# Mutating a minibinder against a cupin domain

The target was a cupin type-2 domain-containing protein from Bacteroidota: MENKPLDNVFDAPGWDKIKEYYETLIEKPGFRIEKIMSSGHTSPAEGWYDQNENETVILLKGHAVIEFEKDRRVEMKTGDVLTIYAHELHKVVFTSVDPECVWVAVFWN

The starting binder had 88 residues: SNNLTPEMRRAVLRAIPVISELFLRFVRGEGAEENRRRGERRAEAQSPEQRQQGQQRDQERQRERQRPRREATHADVIRLLQQLAGLL

Here is the predicted structure of the unmutated complex.
């Protein structure tokens, strides 16, 4: 699949919402940008994500809640930016349905 | 139509400089080693079970990603930024 220009970041034609929508917009060694759409999807209740990259996520639409260790929760509204550092344990505990969430995530080192 | 709410418009306006700054940092190679060492310290502070389970979950999440056939160029990043600006 080629790197394609983004026509409209808010559109995901054909998305059935059973799973989150993922689209890699930029892929380079050490630098990646993804478009993500969520509609009520959350991480599994048990366990955490632990990733090797830093991730800066920008919420373009909707609202969400991300949980870190020790019950620290971060509410994100449209326009919010959050950096999740490498190996920082986290999970998504809420994503809005109406409107759905649209994210841009930048993975960097 | 692509009528953005004021909040969505502001979010796109914020995304552009955030992406630009991270890309410039990447191009200049700034801070990567220091950030790697900080990540290693965070990982060492976790239990081995949490690290293994968390990394396995992240790998499962990553398997659903679409992967481009070729590596992106710097021009592709500039084009992405221009397309985001075009929504405004």
């Amino acid at each position: 699949m080629e790197n394609k220009p983004l026509d409209n970041v808010f559109d995901a034609p054909g998305w059935d919402k059973i799973k989150e929508y993922y689209e890699t917009l930029i892929e380079k060694p050490g630098f990646r940008i993804e478009k993500i759409m969520s509609s009520g999807h959350t991480s599994p209740a048990e366990g955490w994500y632990d990733q090797n990259e830093n991730e800066t996520v920008i919420l373009l639409k909707g609202h969400a809640v991300i949980e870190f260790e020790k019950d620290r929760r971060v509410e994100m509204k449209t326009g919010d930016v959050l950096t999740i550092y490498a190996h920082e344990l986290h999970k998504v505990v809420f994503t809005s349905v109406d409107p759905e969430c649209v994210w841009v995530a930048v993975f960097w080192n | 139509s692509n009528n953005l709410t004021p909040e969505m418009r502001r979010a796109v306006l914020r995304a552009i400089p955030v992406i630009s700054e991270l890309f410039l940092r990447f191009v200049r190679g700034e801070g990567a080693e220091e950030n790697r060492r900080r990540g290693e310290r965070r990982a060492e502070a976790q239990s081995p079970e949490q690290r293994q389970q968390g990394q396995q979950r992240d790998q499962e999440r990553q398997r659903e990603r679409q992967r481009p056939r070729r590596e992106a160029t710097h021009a592709d990043v500039i084009r992405l930024l221009q397309q985001l600006a075009g929504l405004l």

The site spanned strands and loops. Binder helix 1 lay across target strand residues including F31, I58 and W108. Helices 2 and 3 met the target loops around H87 and D50, the following loop ran beside target T24 to P29, and helix 4 reached target L6 to F10.

All structures and binding effects here, however believable, were computed rather than measured. A script chose the binder mutations, and each design was compared with the working design, the best one up to that point.

## L4Y/A11I/L22F

We begin with L4, which touched target F10; A11, which met target L60 and T78; and L22, which sat against target T56, V106 and W108. Enlarging all three brought a large predicted loss. No reliable pose emerged, so crowding along helix 1 was only a guess.

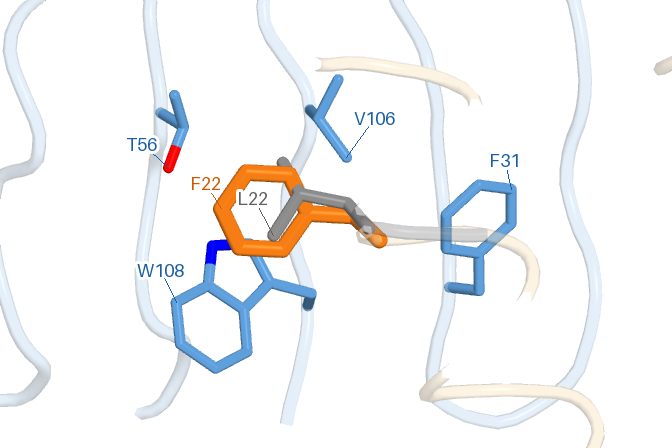
L22F beside target F31, T56, V106 and W108, with the old side chain gray, the new one orange and target residues blue. Dashes in these pictures mark polar contacts in a single prediction; the discussion ignores those that don't recur across predictions.

## Q46L

Q46, in the loop after helix 2, touched target L89 and hydrogen-bonded to the target H87 backbone. Leucine was expected to enhance affinity, and it entered the working design. It kept only the L89 contact, while binder Q50 gained a hydrogen bond to target E69 and binder R51 a salt bridge to target D50. A nonpolar neighbour probably suited L89.

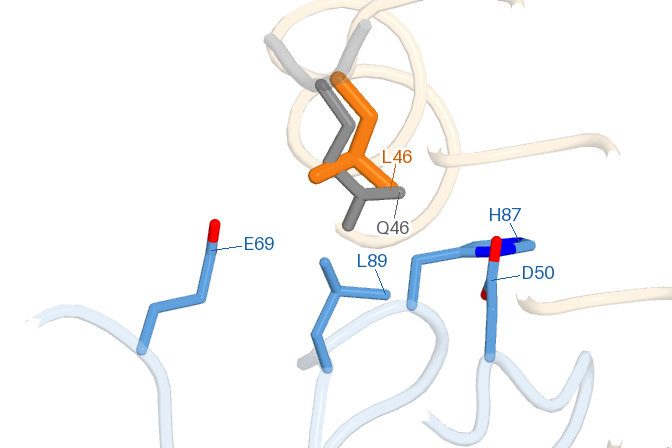
Q46L with target D50, E69, H87 and L89.

## D58Q

In helix 3, D58 rested against target D50 and Q51. Glutamine left the score essentially level and was not kept. It touched the same residues, so removing a negative charge beside D50 apparently mattered little on its own.

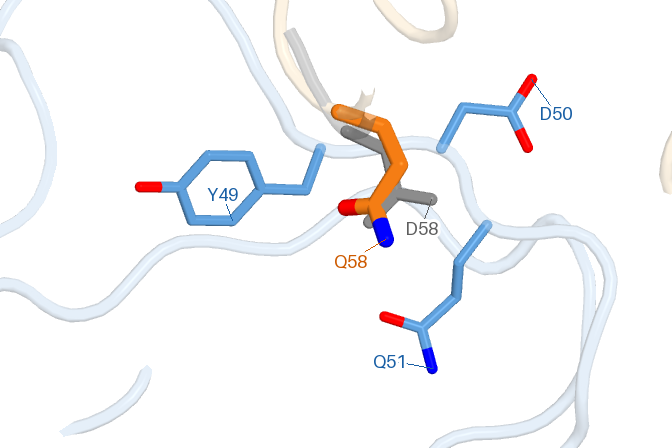
D58Q near target Y49, D50 and Q51.

## F26T/A32T/G54Y

F26 covered target K28, G30 and F31, A32 grazed target N109, and G54 shared a backbone hydrogen bond with target D50. The design was inferior by the score. T26 retained only F31, T32 leaned on N109, and Y54 traded the backbone bond for contact with target G47, W48 and L89. Losing either the ring at 26 or that bond could have been responsible.

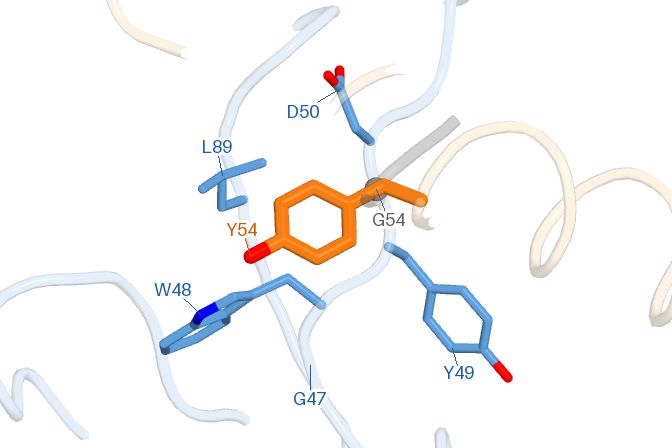
G54Y among target G47, W48, Y49, D50 and L89.

## L22I/D58Q/Q62A

L22 lay on target T56, V106 and W108, D58 met target D50 and Q51, and Q62 brushed target R32. Predicted affinity hardly moved, and the working design stood. I22 added target F31 to its partners, Q58 held the old contacts, and A62 had no lasting ones. Position 22 seemed to accept another aliphatic side chain of the same size.

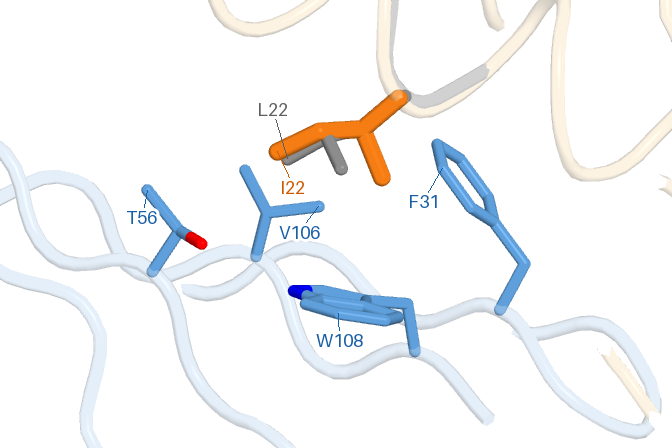
L22I against target F31, T56, V106 and W108.

## D58Q/E64Q/Q66P

D58 bordered target D50 and Q51, E64 skimmed target K19 and Y22, and the backbone of loop residue Q66 hydrogen-bonded to target T24. This design was superior by the score, and all three mutations joined Q46L in the working design.

Q64 and P66 both settled on Y22, and Q58 kept its neighbours, although the T24 bond and binder R51's salt bridge disappeared. Because D58Q alone had been neutral, the benefit probably involved the other two mutations or the combination. Proline may have stiffened the loop while offering the tyrosine a nonpolar surface.

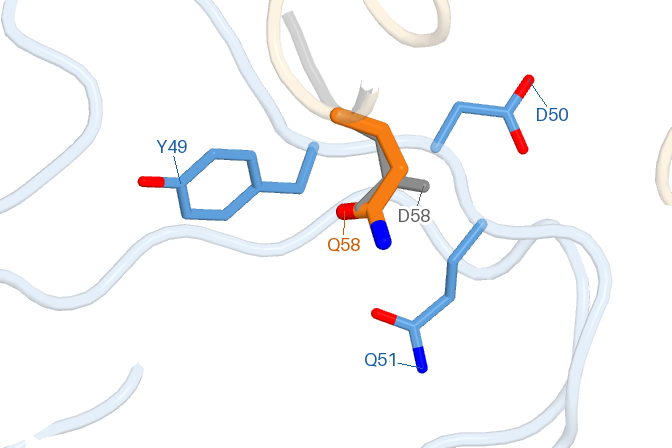
D58Q alongside target Y49, D50 and Q51.

## L80F

On helix 4, L80 nestled among target L6, L25 and I33. Phenylalanine gave neither a predicted gain nor a loss, so leucine stayed. The ring kept L25 and I33 but not L6, suggesting that this hydrophobic patch tolerated extra bulk without rewarding it.

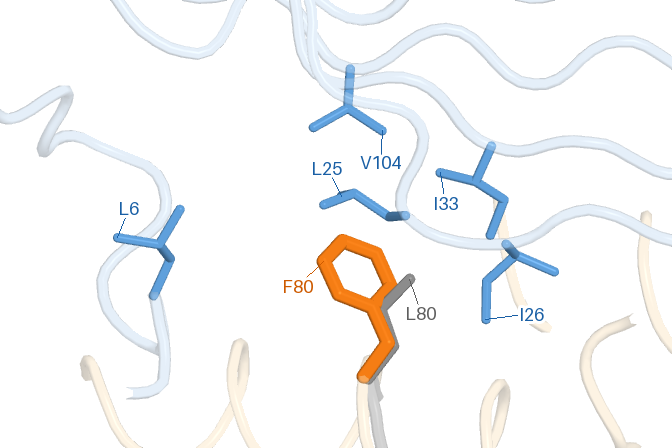
L80F with target L6, L25, I26, I33 and V104.

## S1I/Q50I/R61K

S1 had no regular partner. Q50 touched target L89 and hydrogen-bonded to target E69, while R61 touched target Y49 and hydrogen-bonded to target Q51. Together the mutations were expected to reduce affinity. I1 remained free, and I50 and K61 kept the packing without the hydrogen bonds. Those bonds plausibly mattered: isoleucine's side chain cannot form one, and lysine has less reach than arginine.

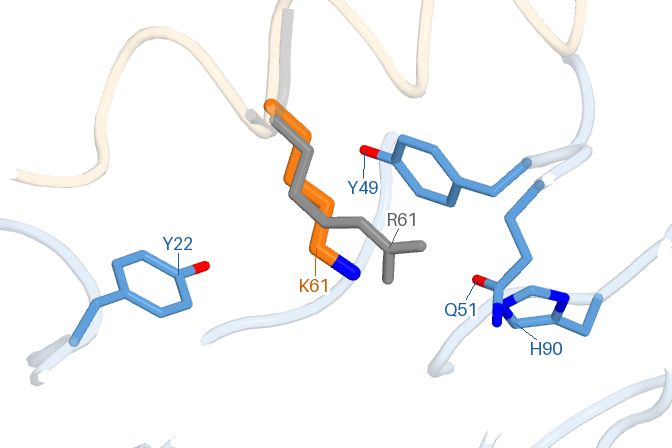
R61K near target Y22, Y49, Q51 and H90.

## D76P

D76, in helix 4, made only glancing contact with target I26. Proline produced a predicted loss. It too merely grazed I26, while binder E71 no longer packed against target K28. Proline lacks a backbone amide hydrogen and may have disturbed the helix.

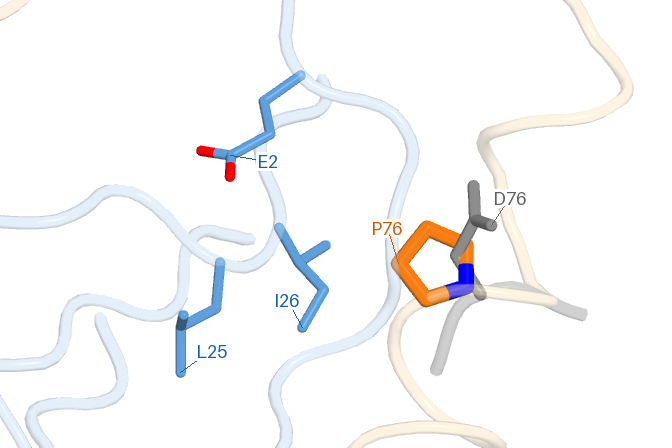
D76P beside target E2, L25 and I26.

## R42K/L46V/L84F

R42 lay on target Y85 and hydrogen-bonded to the target A86 backbone; L46 and L84 touched target L89 and V9, respectively. By the score, the result was inferior. K42 exchanged its partners for a salt bridge with target E88, V46 kept L89, and F84 added target V104. The new bridge may not have repaid arginine's contacts, though no mutation was isolated.

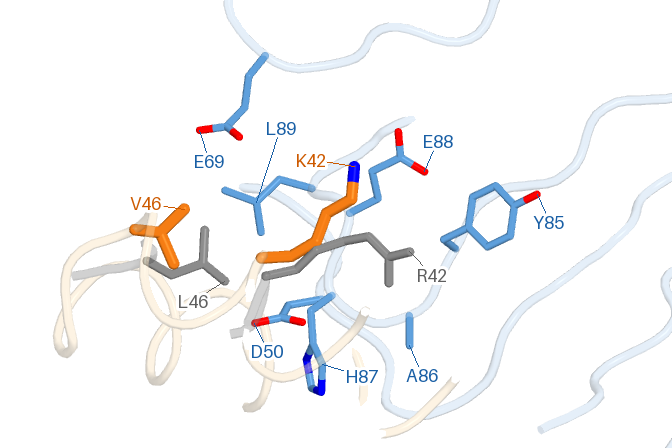
R42K/L46V with target D50, E69, Y85, A86, H87, E88 and L89.

## A72E

Loop residue A72 sat against target I26, its backbone hydrogen-bonded to target E27 and K28. Glutamate was expected to reduce affinity. E72 touched I26 and E27 but lost the backbone bond to E27, and binder E71 lost its salt bridge to K28. A longer, charged side chain probably fitted poorly where the chains ran so close.

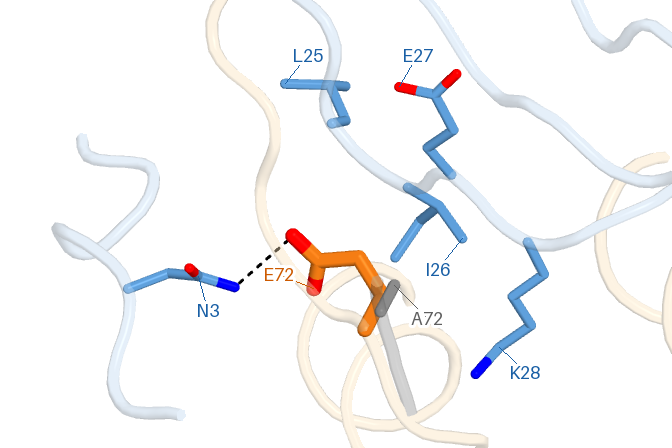
A72E near target N3, L25, I26, E27 and K28.

## R51N

In the working design, R51 of helix 3 scarcely reached target D50. A predicted loss followed its mutation to asparagine. N51 was just as peripheral, so its own contacts offered no explanation. Farther away, binder R42 and Q53 lost hydrogen bonds to the target backbone.

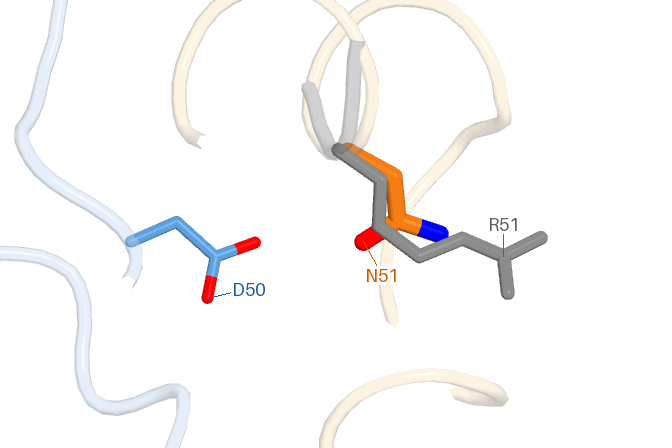
R51N and target D50.

## L4Q/F26H/L87M

L4 touched target F10, F26 covered target K28, G30 and F31, and L87 met target N8 and F10. The design was comparable by the score and was set aside. Q4 stayed on F10, H26 held G30 and F31, and M87 added target V9. Histidine's ring and methionine's flexible chain apparently preserved enough packing.

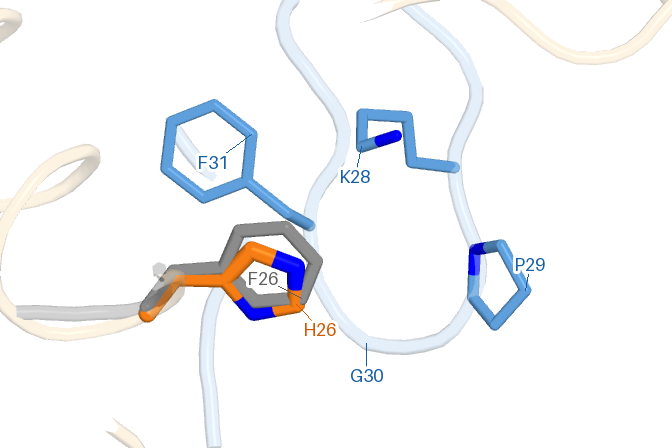
F26H over target K28, P29, G30 and F31.

## A72R

We return to A72, with its methyl group on target I26 and its backbone bonded to target E27 and K28. Arginine was far inferior by the score. In an altered pose, R72 touched target L25 and formed a salt bridge with target E23. The backbone bonds vanished, along with binder E71's hold on target K28 and P29. Since both charges had fared poorly, size was the likelier problem.

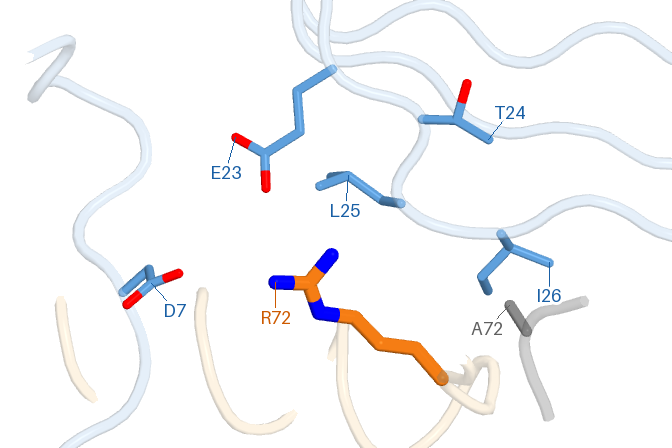
A72R, with the old binder laid onto the new pose, near target D7, E23, T24, L25 and I26.

## L46V/R61M/L87A

L46 rested on target L89, R61 engaged target Y49 and Q51, and L87 touched target N8 and F10. These mutations were expected to reduce affinity sharply. V46 retained L89, M61 kept Y49 without the hydrogen bond to Q51, and A87 had no persistent contact. Binder Q50, Q53 and G54 also lost hydrogen bonds, so helices 3 and 4 may both have loosened their grip.

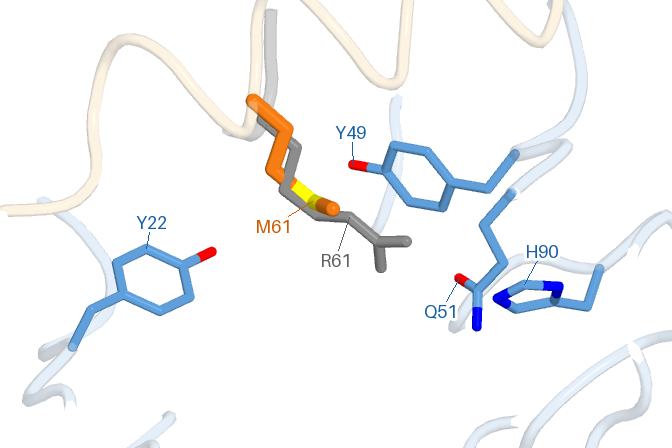
R61M among target Y22, Y49, Q51 and H90.

## R25L

R25, on helix 1, leaned against target W108. With leucine, expected affinity was about the same, and arginine was retained. L25 made no consistent target contact, which suggested that the original one had contributed little.

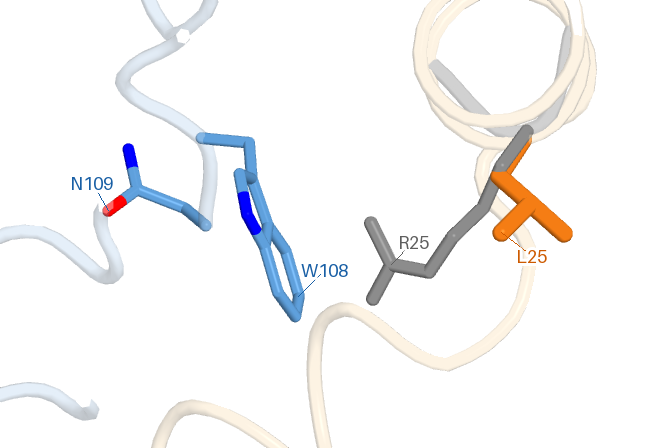
R25L beside target W108 and N109.

## L46Y

L46, whose partner was target L89, became tyrosine. The outcome was a predicted loss. Y46 touched target E69 and L89 and hydrogen-bonded to the backbones of target H87 and L89, but binder Q50 came off L89. The bulky ring may have displaced its neighbour, and the new bonds need not have repaid the cost of shedding water.

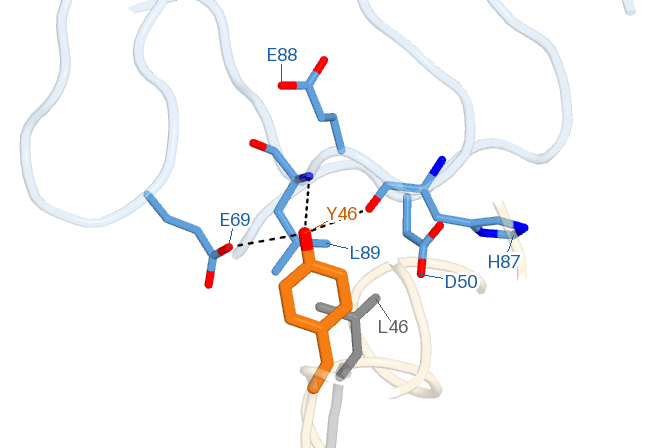
L46Y with target D50, E69, H87, E88 and L89.

## F26Q/A32G/R57E

F26 lay over target K28, G30 and F31, and A32 brushed target N109. R57 stretched along target P44, W48 and Y49 and hydrogen-bonded to the target E46 backbone. The design proved inferior by the score. Q26 lost K28, G32 stayed marginal, and E57 only skimmed the loop. A shorter, negative side chain probably suited that acidic loop poorly, although the other mutations may have contributed.

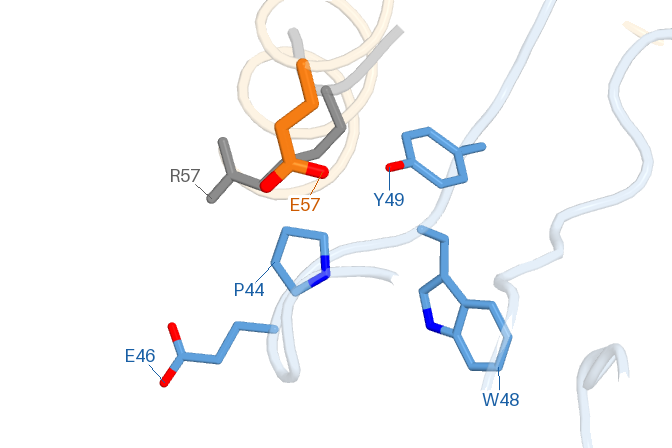
R57E near target P44, E46, W48 and Y49.

## What the predictions favored

The best design overall carried Q46L/D58Q/E64Q/Q66P: SNNLTPEMRRAVLRAIPVISELFLRFVRGEGAEENRRRGERRAEALSPEQRQQGQQRQQERQRQRPRPRREATHADVIRLLQQLAGLL

It was superior to the start by the score, and its interface was modelled with confidence.

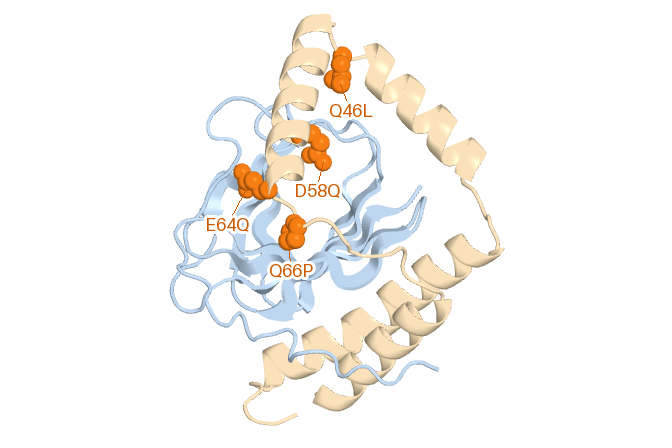
The whole final complex, with the target pale blue, the binder pale orange and the side chains of Q46L/D58Q/E64Q/Q66P as orange spheres.

The predictions favored a binder with nonpolar side chains on the target's strands and N-terminal loop: leucine or isoleucine at binder position 22, probably a ring at 26, and substantial hydrophobic residues at 80 and 87. Against target L89, leucine at 46 outperformed glutamine and tyrosine.

Around the target's other loops, they favored keeping the hydrogen bonds of binder R42, Q50, G54, R57 and R61, though that evidence came from combined mutations. The same caution applied to binder Q64 and P66 on target Y22.

At binder position 72, they favored a small alanine that let the backbones pair. The changes to avoid were long, charged side chains there, proline at 76, asparagine at 51, and trading established backbone hydrogen bonds for new side-chain bulk.